Fitting a Minibinder to a Condensin-like Protein

This site on a condensin-like protein poses a mixed chemical problem. Its strands and loops offer backbone groups that need hydrogen-bond partners, while nonpolar side chains lie among lysines and arginines. A binder must cover the oily surfaces without leaving polar groups buried and unpaired. All structures here are modeled, so every effect on binding is a prediction, not a measurement.

Target sequence: MIIELDTSLLEIIDNISINQLVFLSLVLDKNQKSHQGITPLIRLVSDSEIQDLIDRNLIQKKDDSKKLMYKPTKELVDKLTPKDILFEQFYTLYPIMVSRPDGTKGFLRSNVKKCRDYYNKLVKGNPDLHNRIITALNFELSDKAMTGKLGYMKTMWKWLTSHEWELIEEQMNINQLETTMLYGTKLR

Starting binder, 67 residues: DYVYIYEEKKKNGDYKYHLNFLLKDKNGDYYYFKATKKYKKEKTLEELLKIREKKYKKYKKEIKKLQ

This is the structural model for those sequences.
Amino acid sequence: MIIELDTSLLEIIDNISINQLVFLSLVLDKNQKSHQGITPLIRLVSDSEIQDLIDRNLIQKKDDSKKLMYKPTKELVDKLTPKDILFEQFYTLYPIMVSRPDGTKGFLRSNVKKCRDYYNKLVKGNPDLHNRIITALNFELSDKAMTGKLGYMKTMWKWLTSHEWELIEEQMNINQLETTMLYGTKLR
Amino acid sequence: DYVYIYEEKKKNGDYKYHLNFLLKDKNGDYYYFKATKKYKKEKTLEELLKIREKKYKKYKKEIKKLQ
Repeated sequence: MIIELDTSLLEIIDNISINQLVFLSLVLDKNQKSHQGITPLIRLVSDSEIQDLIDRNLIQKKDDSKKLMYKPTKELVDKLTPKDILFEQFYTLYPIMVSRPDGTKGFLRSNVKKCRDYYNKLVKGNPDLHNRIITALNFELSDKAMTGKLGYMKTMWKWLTSHEWELIEEQMNINQLETTMLYGTKLR
Repeated sequence: DYVYIYEEKKKNGDYKYHLNFLLKDKNGDYYYFKATKKYKKEKTLEELLKIREKKYKKYKKEIKKLQ
């Protein structure tokens, strides 16, 4: 049997044992196979170690009418939810370097901390805005790569604070984004 | 990885080729390189593909140096 352990849990949750890490990893794993093959691992976790996780509001019993099962609490899920997942999608998509028209190299991902804070505030309570931004950025990358104009691309900070996606959306109102773009066309 | 080539015919009869390279490194991060080449004679597709391959290899090496 192979299990995946997420060692980032050791950074997120203070003072847990290796046995508790294993137990949390099993509780967080949505694979609902029988406890066959994992019973020896669960036996290594003491009742006091499990109770500690309960007392710290990290796990809770699942429906008392069935079997001994645990599920993560909302508090644990909130701690484990990447607060930056939306920003990371944007960041990974944003070019790190472009060749500028004057022949110099532009590094576009400066001010990452400011960009992250701004982005998180910008899309907080507005999940549709995140999707609009990603769609607009994909369109711009494809269009400007095809036309050779990526060298004019703003730094990430200027792009965000100028609300560049709104300008790009005006260009998009004629076209669908699906085709030939970043995913489908290689010229090798 | 995406490479786009387009031809610009100049008024003096020369042909300018714009080669645009939107390349990924091993982490999936994008790098954009642009090269231009100017010739008196129009290039065939086969000739352009050779030029593209030479530039592609050069830019892939540059990405590794930046890491």

The binder meets the target mainly through three strands, with a helix alongside. Each variant is made from the best design so far, called the template, and compared with it.

With F33D+L66Y, predicted binding drops sharply. Binder Phe33, in the third strand, rests on target Met97, while Leu66 in the binder's helix only grazes target Phe107. The variant cannot be placed reliably on the target. Putting a carboxylate against methionine is a plausible cost, but the two edits are not tested separately.

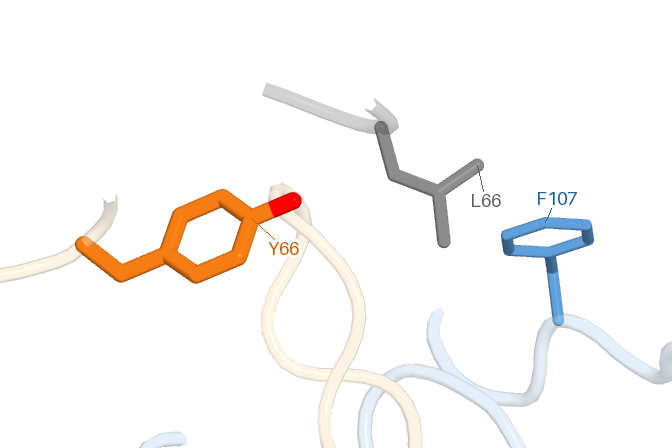
L66Y is overlaid on the earlier pose near target Phe107, with the old side chain gray, the new one orange and target residues blue. Here and below, any dashes link polar atoms that lie close in one sampled model; the text goes by what most predictions agree on, which may be fewer bonds.

Predicted affinity after Y4Q stands below that of the template. Tyr4, in the binder's first strand, covers target Ala145 and Met146. The glutamine's position is uncertain, but a flexible amide is probably a poor substitute for a broad ring on this nonpolar stretch of helix.

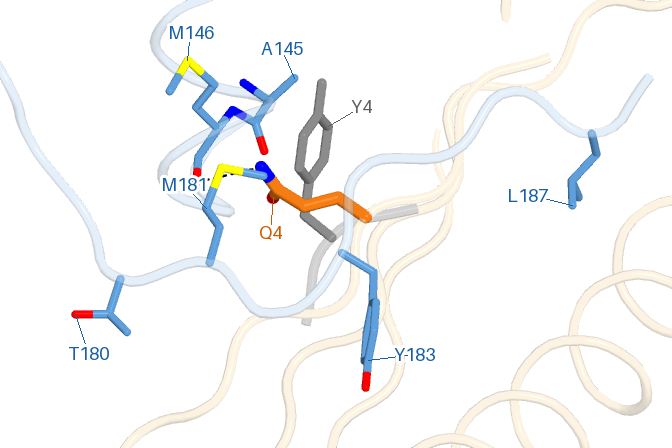
Y4Q is shown with target Ala145, Met146, Met181 and Tyr183.

Y2L+Y31V yields a much looser binder in the model. Binder Tyr2, in the first strand, lies against target Tyr183, and binder Tyr31, in the third, spans target Ile96 and Met97. No dependable complex emerges. Both replacements are hydrophobic but smaller, which suggests that reach or ring shape matters in at least one place.

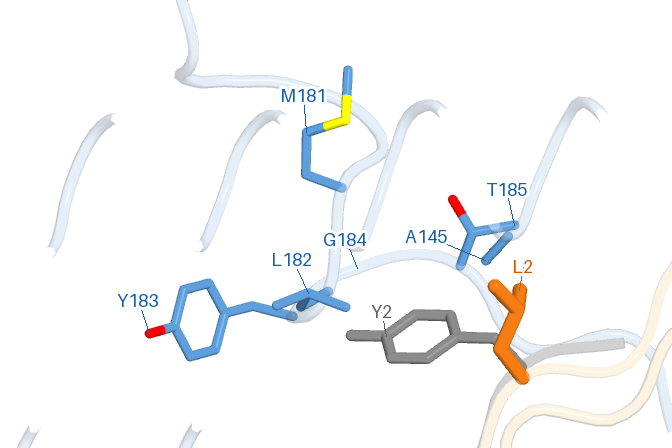
Y2L is overlaid on the earlier pose near target Met181, Tyr183 and Thr185.

Computed against the template, R52M is strongly negative for binding. Arg52, in the binder's helix, only brushes target Leu187, and the methionine variant has no trustworthy placement. So slight a contact does not explain the loss.

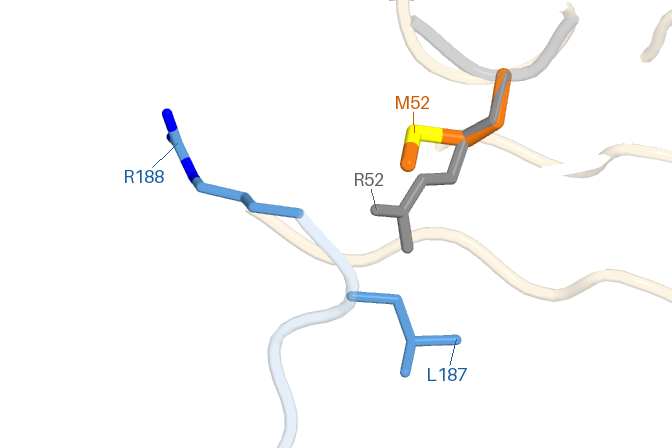
R52M is overlaid on the earlier pose beside target Leu187 and Arg188.

As a result of Y32L, much predicted affinity is lost. Tyr32, in the binder's third strand, pairs its backbone with target Met97 and Ser99 and nestles against target Val98, Leu150 and Gly151. The variant's binding mode is unresolved. Leucine has the same backbone groups, so the likely loss is the side-chain packing that supports the pairing.

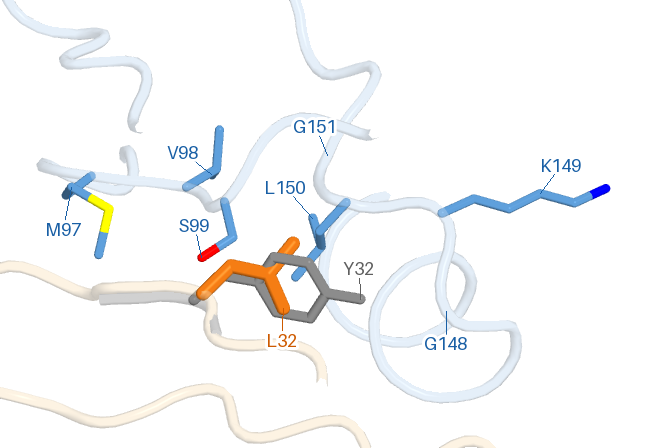
Y32L is overlaid on the earlier pose among target Met97, Val98, Ser99, Leu150 and Gly151.

By the model's reckoning, V3Y+L22F is a far weaker binder than the template. Binder Val3, in the first strand, touches target Leu187, and binder Leu22, in the second, meets target Ala145 and Leu150. Both edits add bulk, so crowding is possible, but neither is isolated and there is no reliable structure to check.

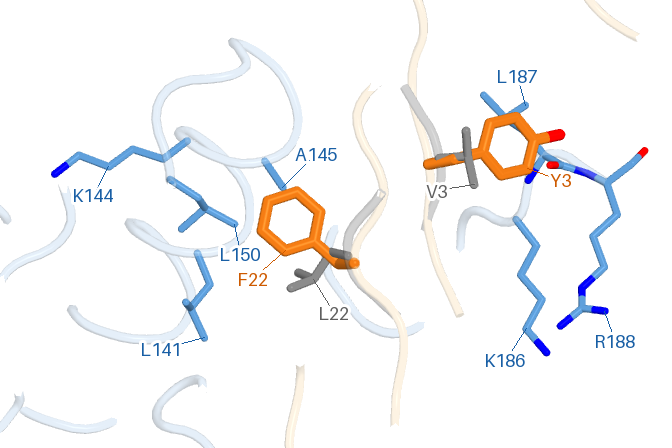
V3Y+L22F is overlaid on the earlier pose near target Ala145, Leu150 and Leu187.

With R52G+E62K, modeled binding falls steeply. Both positions lie in the binder's helix, where Arg52 skims target Leu187 and Glu62 skims target Lys105. The variant finds no clear seat. Glycine may destabilize the helix, and the new lysine may repel the target's. Since methionine, a good helix former, also fares poorly at position 52, something particular to arginine may matter.

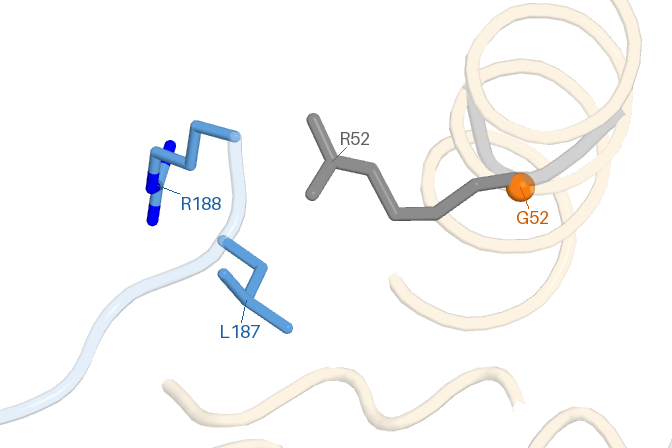
R52G is overlaid on the earlier pose beside target Leu187 and Arg188.

Expected affinity after Y31I stands far below that of the template. This edit isolates the binder ring that covers target Ile96 and Met97, and the resulting complex is uncertain. Isoleucine is hydrophobic and suits strands, so those properties seem insufficient. As the earlier valine variant also suggests, this surface probably prefers a broad, flat side chain.

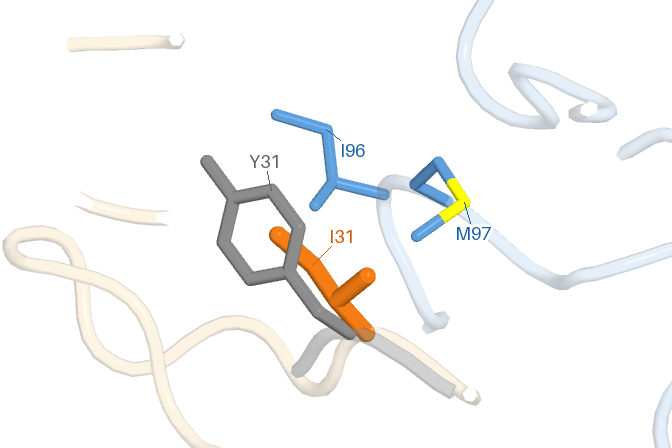
Y31I is overlaid on the earlier pose against target Ile96 and Met97.

L22N yields a much looser binder, according to the model. Binder Leu22 sits against target Ala145 and Leu150, whereas the asparagine cannot be located with confidence. An amide of similar size would have to shed water among nonpolar side chains, a likely penalty.

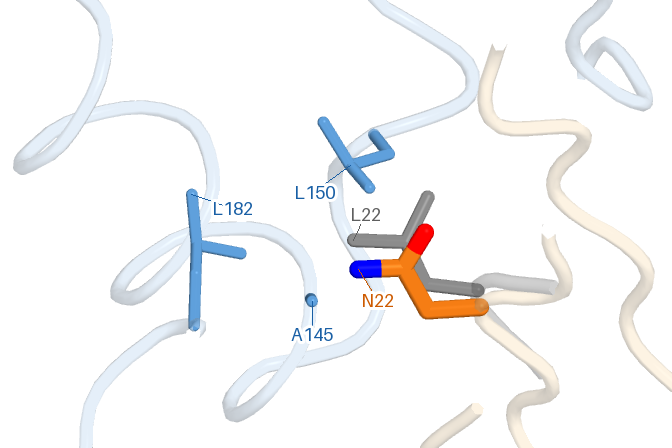
L22N is overlaid on the earlier pose near target Ala145, Leu150 and Leu182.

The computed outcome of D1I is strongly negative for binding. Asp1 opens the binder's first strand and lightly touches target Thr185 and Lys186. The variant has no convincing pose. Attraction to the lysine may be lost, though these marginal contacts hardly account for so large an effect. The starting design remains the template.

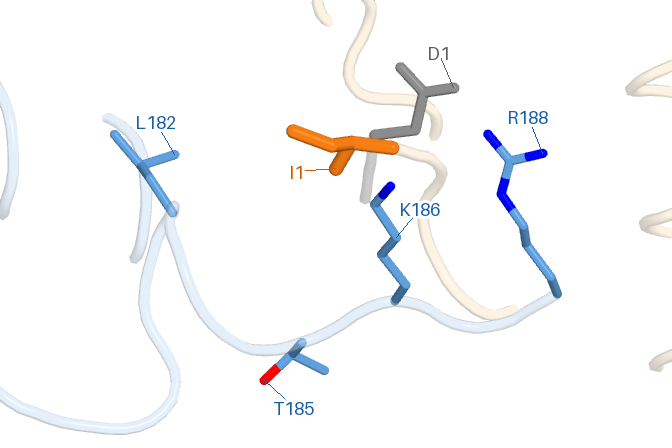
D1I is overlaid on the earlier pose near target Thr185, Lys186 and Arg188.

As a result of Y2E+K34Q, predicted affinity is gained. Where binder Tyr2 leaned on target Tyr183, Glu2 lies against target Lys186. In the binder's third strand, the hydrogen bond from Lys34 to the backbone of target Gly148 gives way to one from the Gln34 backbone to target Ser99. Elsewhere, binder Asn20 gains a hydrogen bond to the backbone of target Ala145, and binder Leu22 loses touch with target Leu150. Both edits make the binder less positive, which may suit a site bearing several basic residues, but neither can take sole credit. This variant becomes the template.

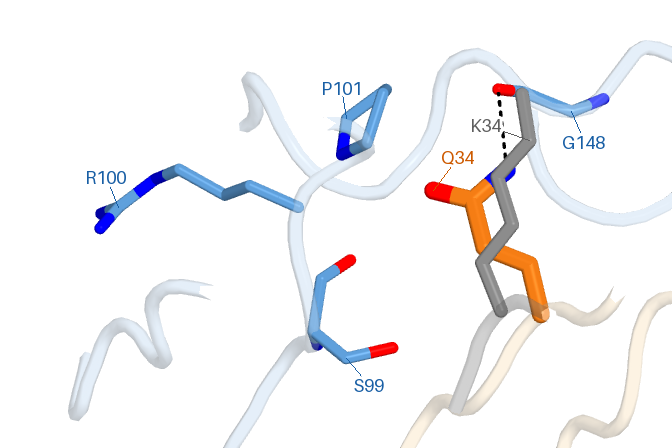
K34Q is shown with target Ser99, Arg100, Pro101 and Gly148.

The model rates N20M a far weaker binder than the new template. Asn20, in the binder's second strand, touches target Ala145 and hydrogen-bonds to its backbone. The variant's placement is doubtful, but a methionine side chain cannot donate that bond, and its extra length may fit badly.

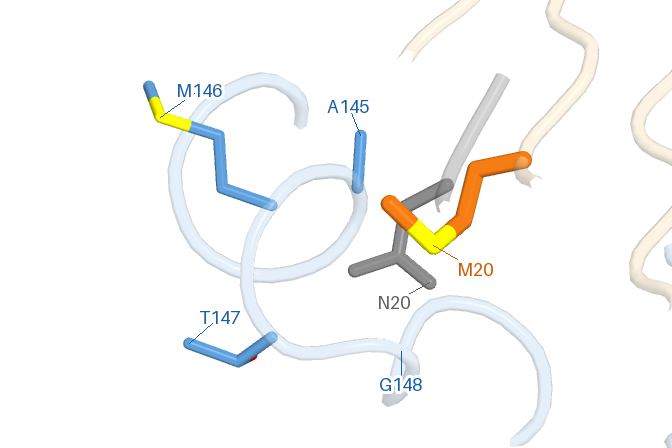
N20M is shown with target Ala145, Met146, Thr147 and Gly148.

With Y4L+Y32T, predicted binding drops heavily. In this template, binder Tyr4 only grazes target Met181, Tyr183 and Gly184. Binder Tyr32 still pairs with target Met97 and Ser99 and covers target Val98 and Leu150. The new contacts cannot be read reliably. Losing the Tyr32 ring is the likelier cause, given Y32L, although Y4L may contribute.

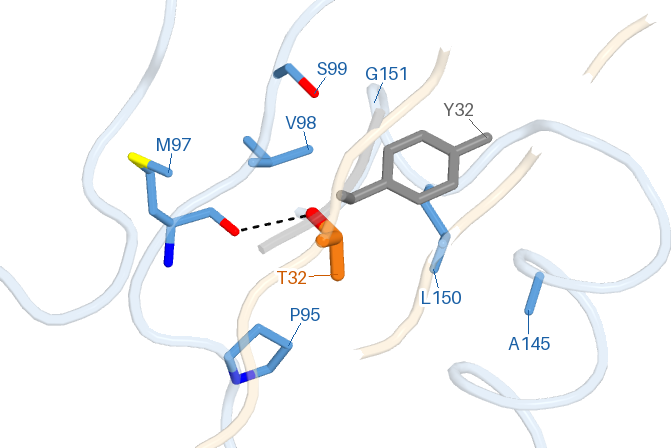
Y32T is shown with target Met97, Val98, Ser99 and Leu150.

Predicted affinity after Y30N stands far above that of the template. Tyr30, in the binder's third strand, contributes only a backbone pairing with target Ile96 at this stage. Asn30 keeps that pairing, rests on target Pro95 and hydrogen-bonds to the backbone of target Leu93. A short amide apparently satisfies a polar group that the ring did not. Farther away, binder Glu2 now touches and hydrogen-bonds to target Ser142, and binder Leu22 reaches target Leu141, suggesting that the whole binder seats better. The edit is carried forward.

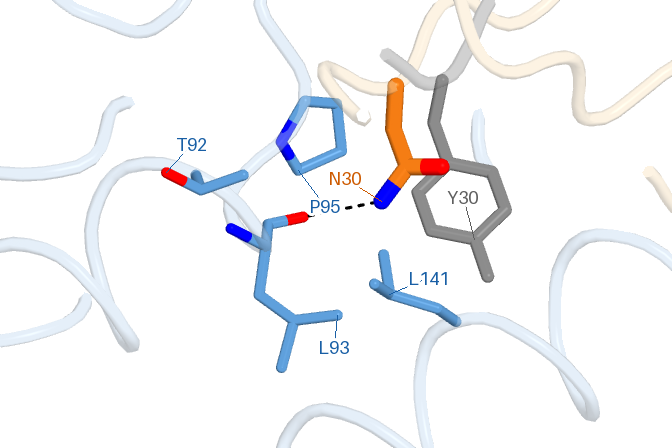
Y30N is shown with target Thr92, Leu93, Pro95 and Leu141.

D29N yields a tighter binder in the model. Asp29, in the binder's third strand, lies against target Ile96 and Arg109 and forms a salt bridge with the arginine. Asn29 keeps the packing and makes a hydrogen bond instead. A neutral amide may be cheaper to bury beside isoleucine, enough to offset the lost ion pair. This edit is also kept.

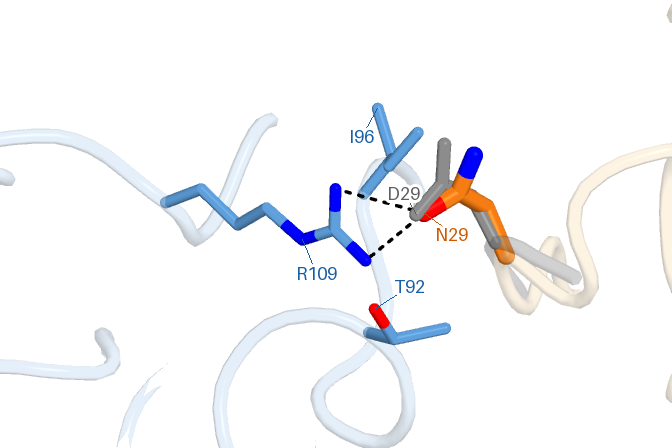
D29N is shown with target Thr92, Ile96 and Arg109.

The best design is therefore Y2E+D29N+Y30N+K34Q, which is predicted to bind far better than the starting design and has a confidently modeled interface.

Final sequence: DEVYIYEEKKKNGDYKYHLNFLLKDKNGNNYYFQATKKYKKEKTLEELLKIREKKYKKYKKEIKKLQ

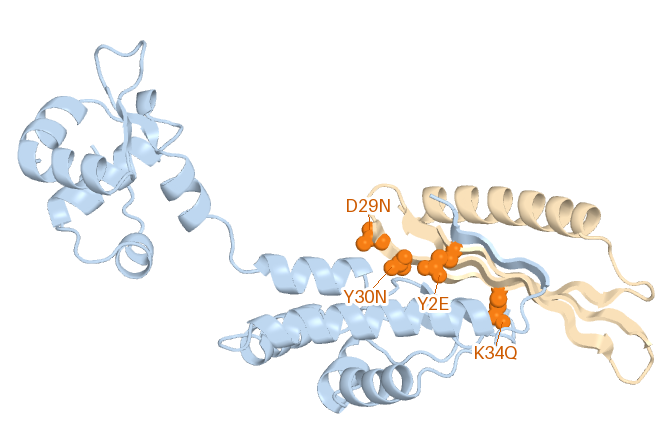
The final complex shows the target in pale blue and the binder in pale orange, with side chains that differ from the start as orange spheres.

The predictions favor a binder that pairs backbone with backbone along two stretches of the target. Binder positions 30 and 32 pair with target Ile96, Met97 and Ser99, while binder Asp1 and Val3 pair with target Leu187 and Thr185. Aromatic rings are favored at binder Tyr31 over target Ile96 and Met97, at Tyr32 against target Val98 and Leu150, and at Tyr4 on target Ala145 and Met146. Binder position 22 suits a medium nonpolar side chain. Binder Phe33 and Val3 also seem worth keeping, although that evidence comes from paired edits.

Around this core, the predictions favor short amides: binder Asn20 and Asn30 facing the target backbone, and Asn29 beside target Arg109. Binder Glu2 and Gln34 are favored as a pair, ending up against target Ser142 and Lys186 and against target Pro101, respectively. In the binder's helix, Leu45 and Tyr56 rest on target Tyr183 and Leu187, and Glu62 forms a salt bridge with target Lys105. The modeled results argue against shrinking the core rings, making binder position 22 polar, removing the amide at position 20, or assuming that binder Asp1 and Arg52 are free to change because their starting contacts look slight.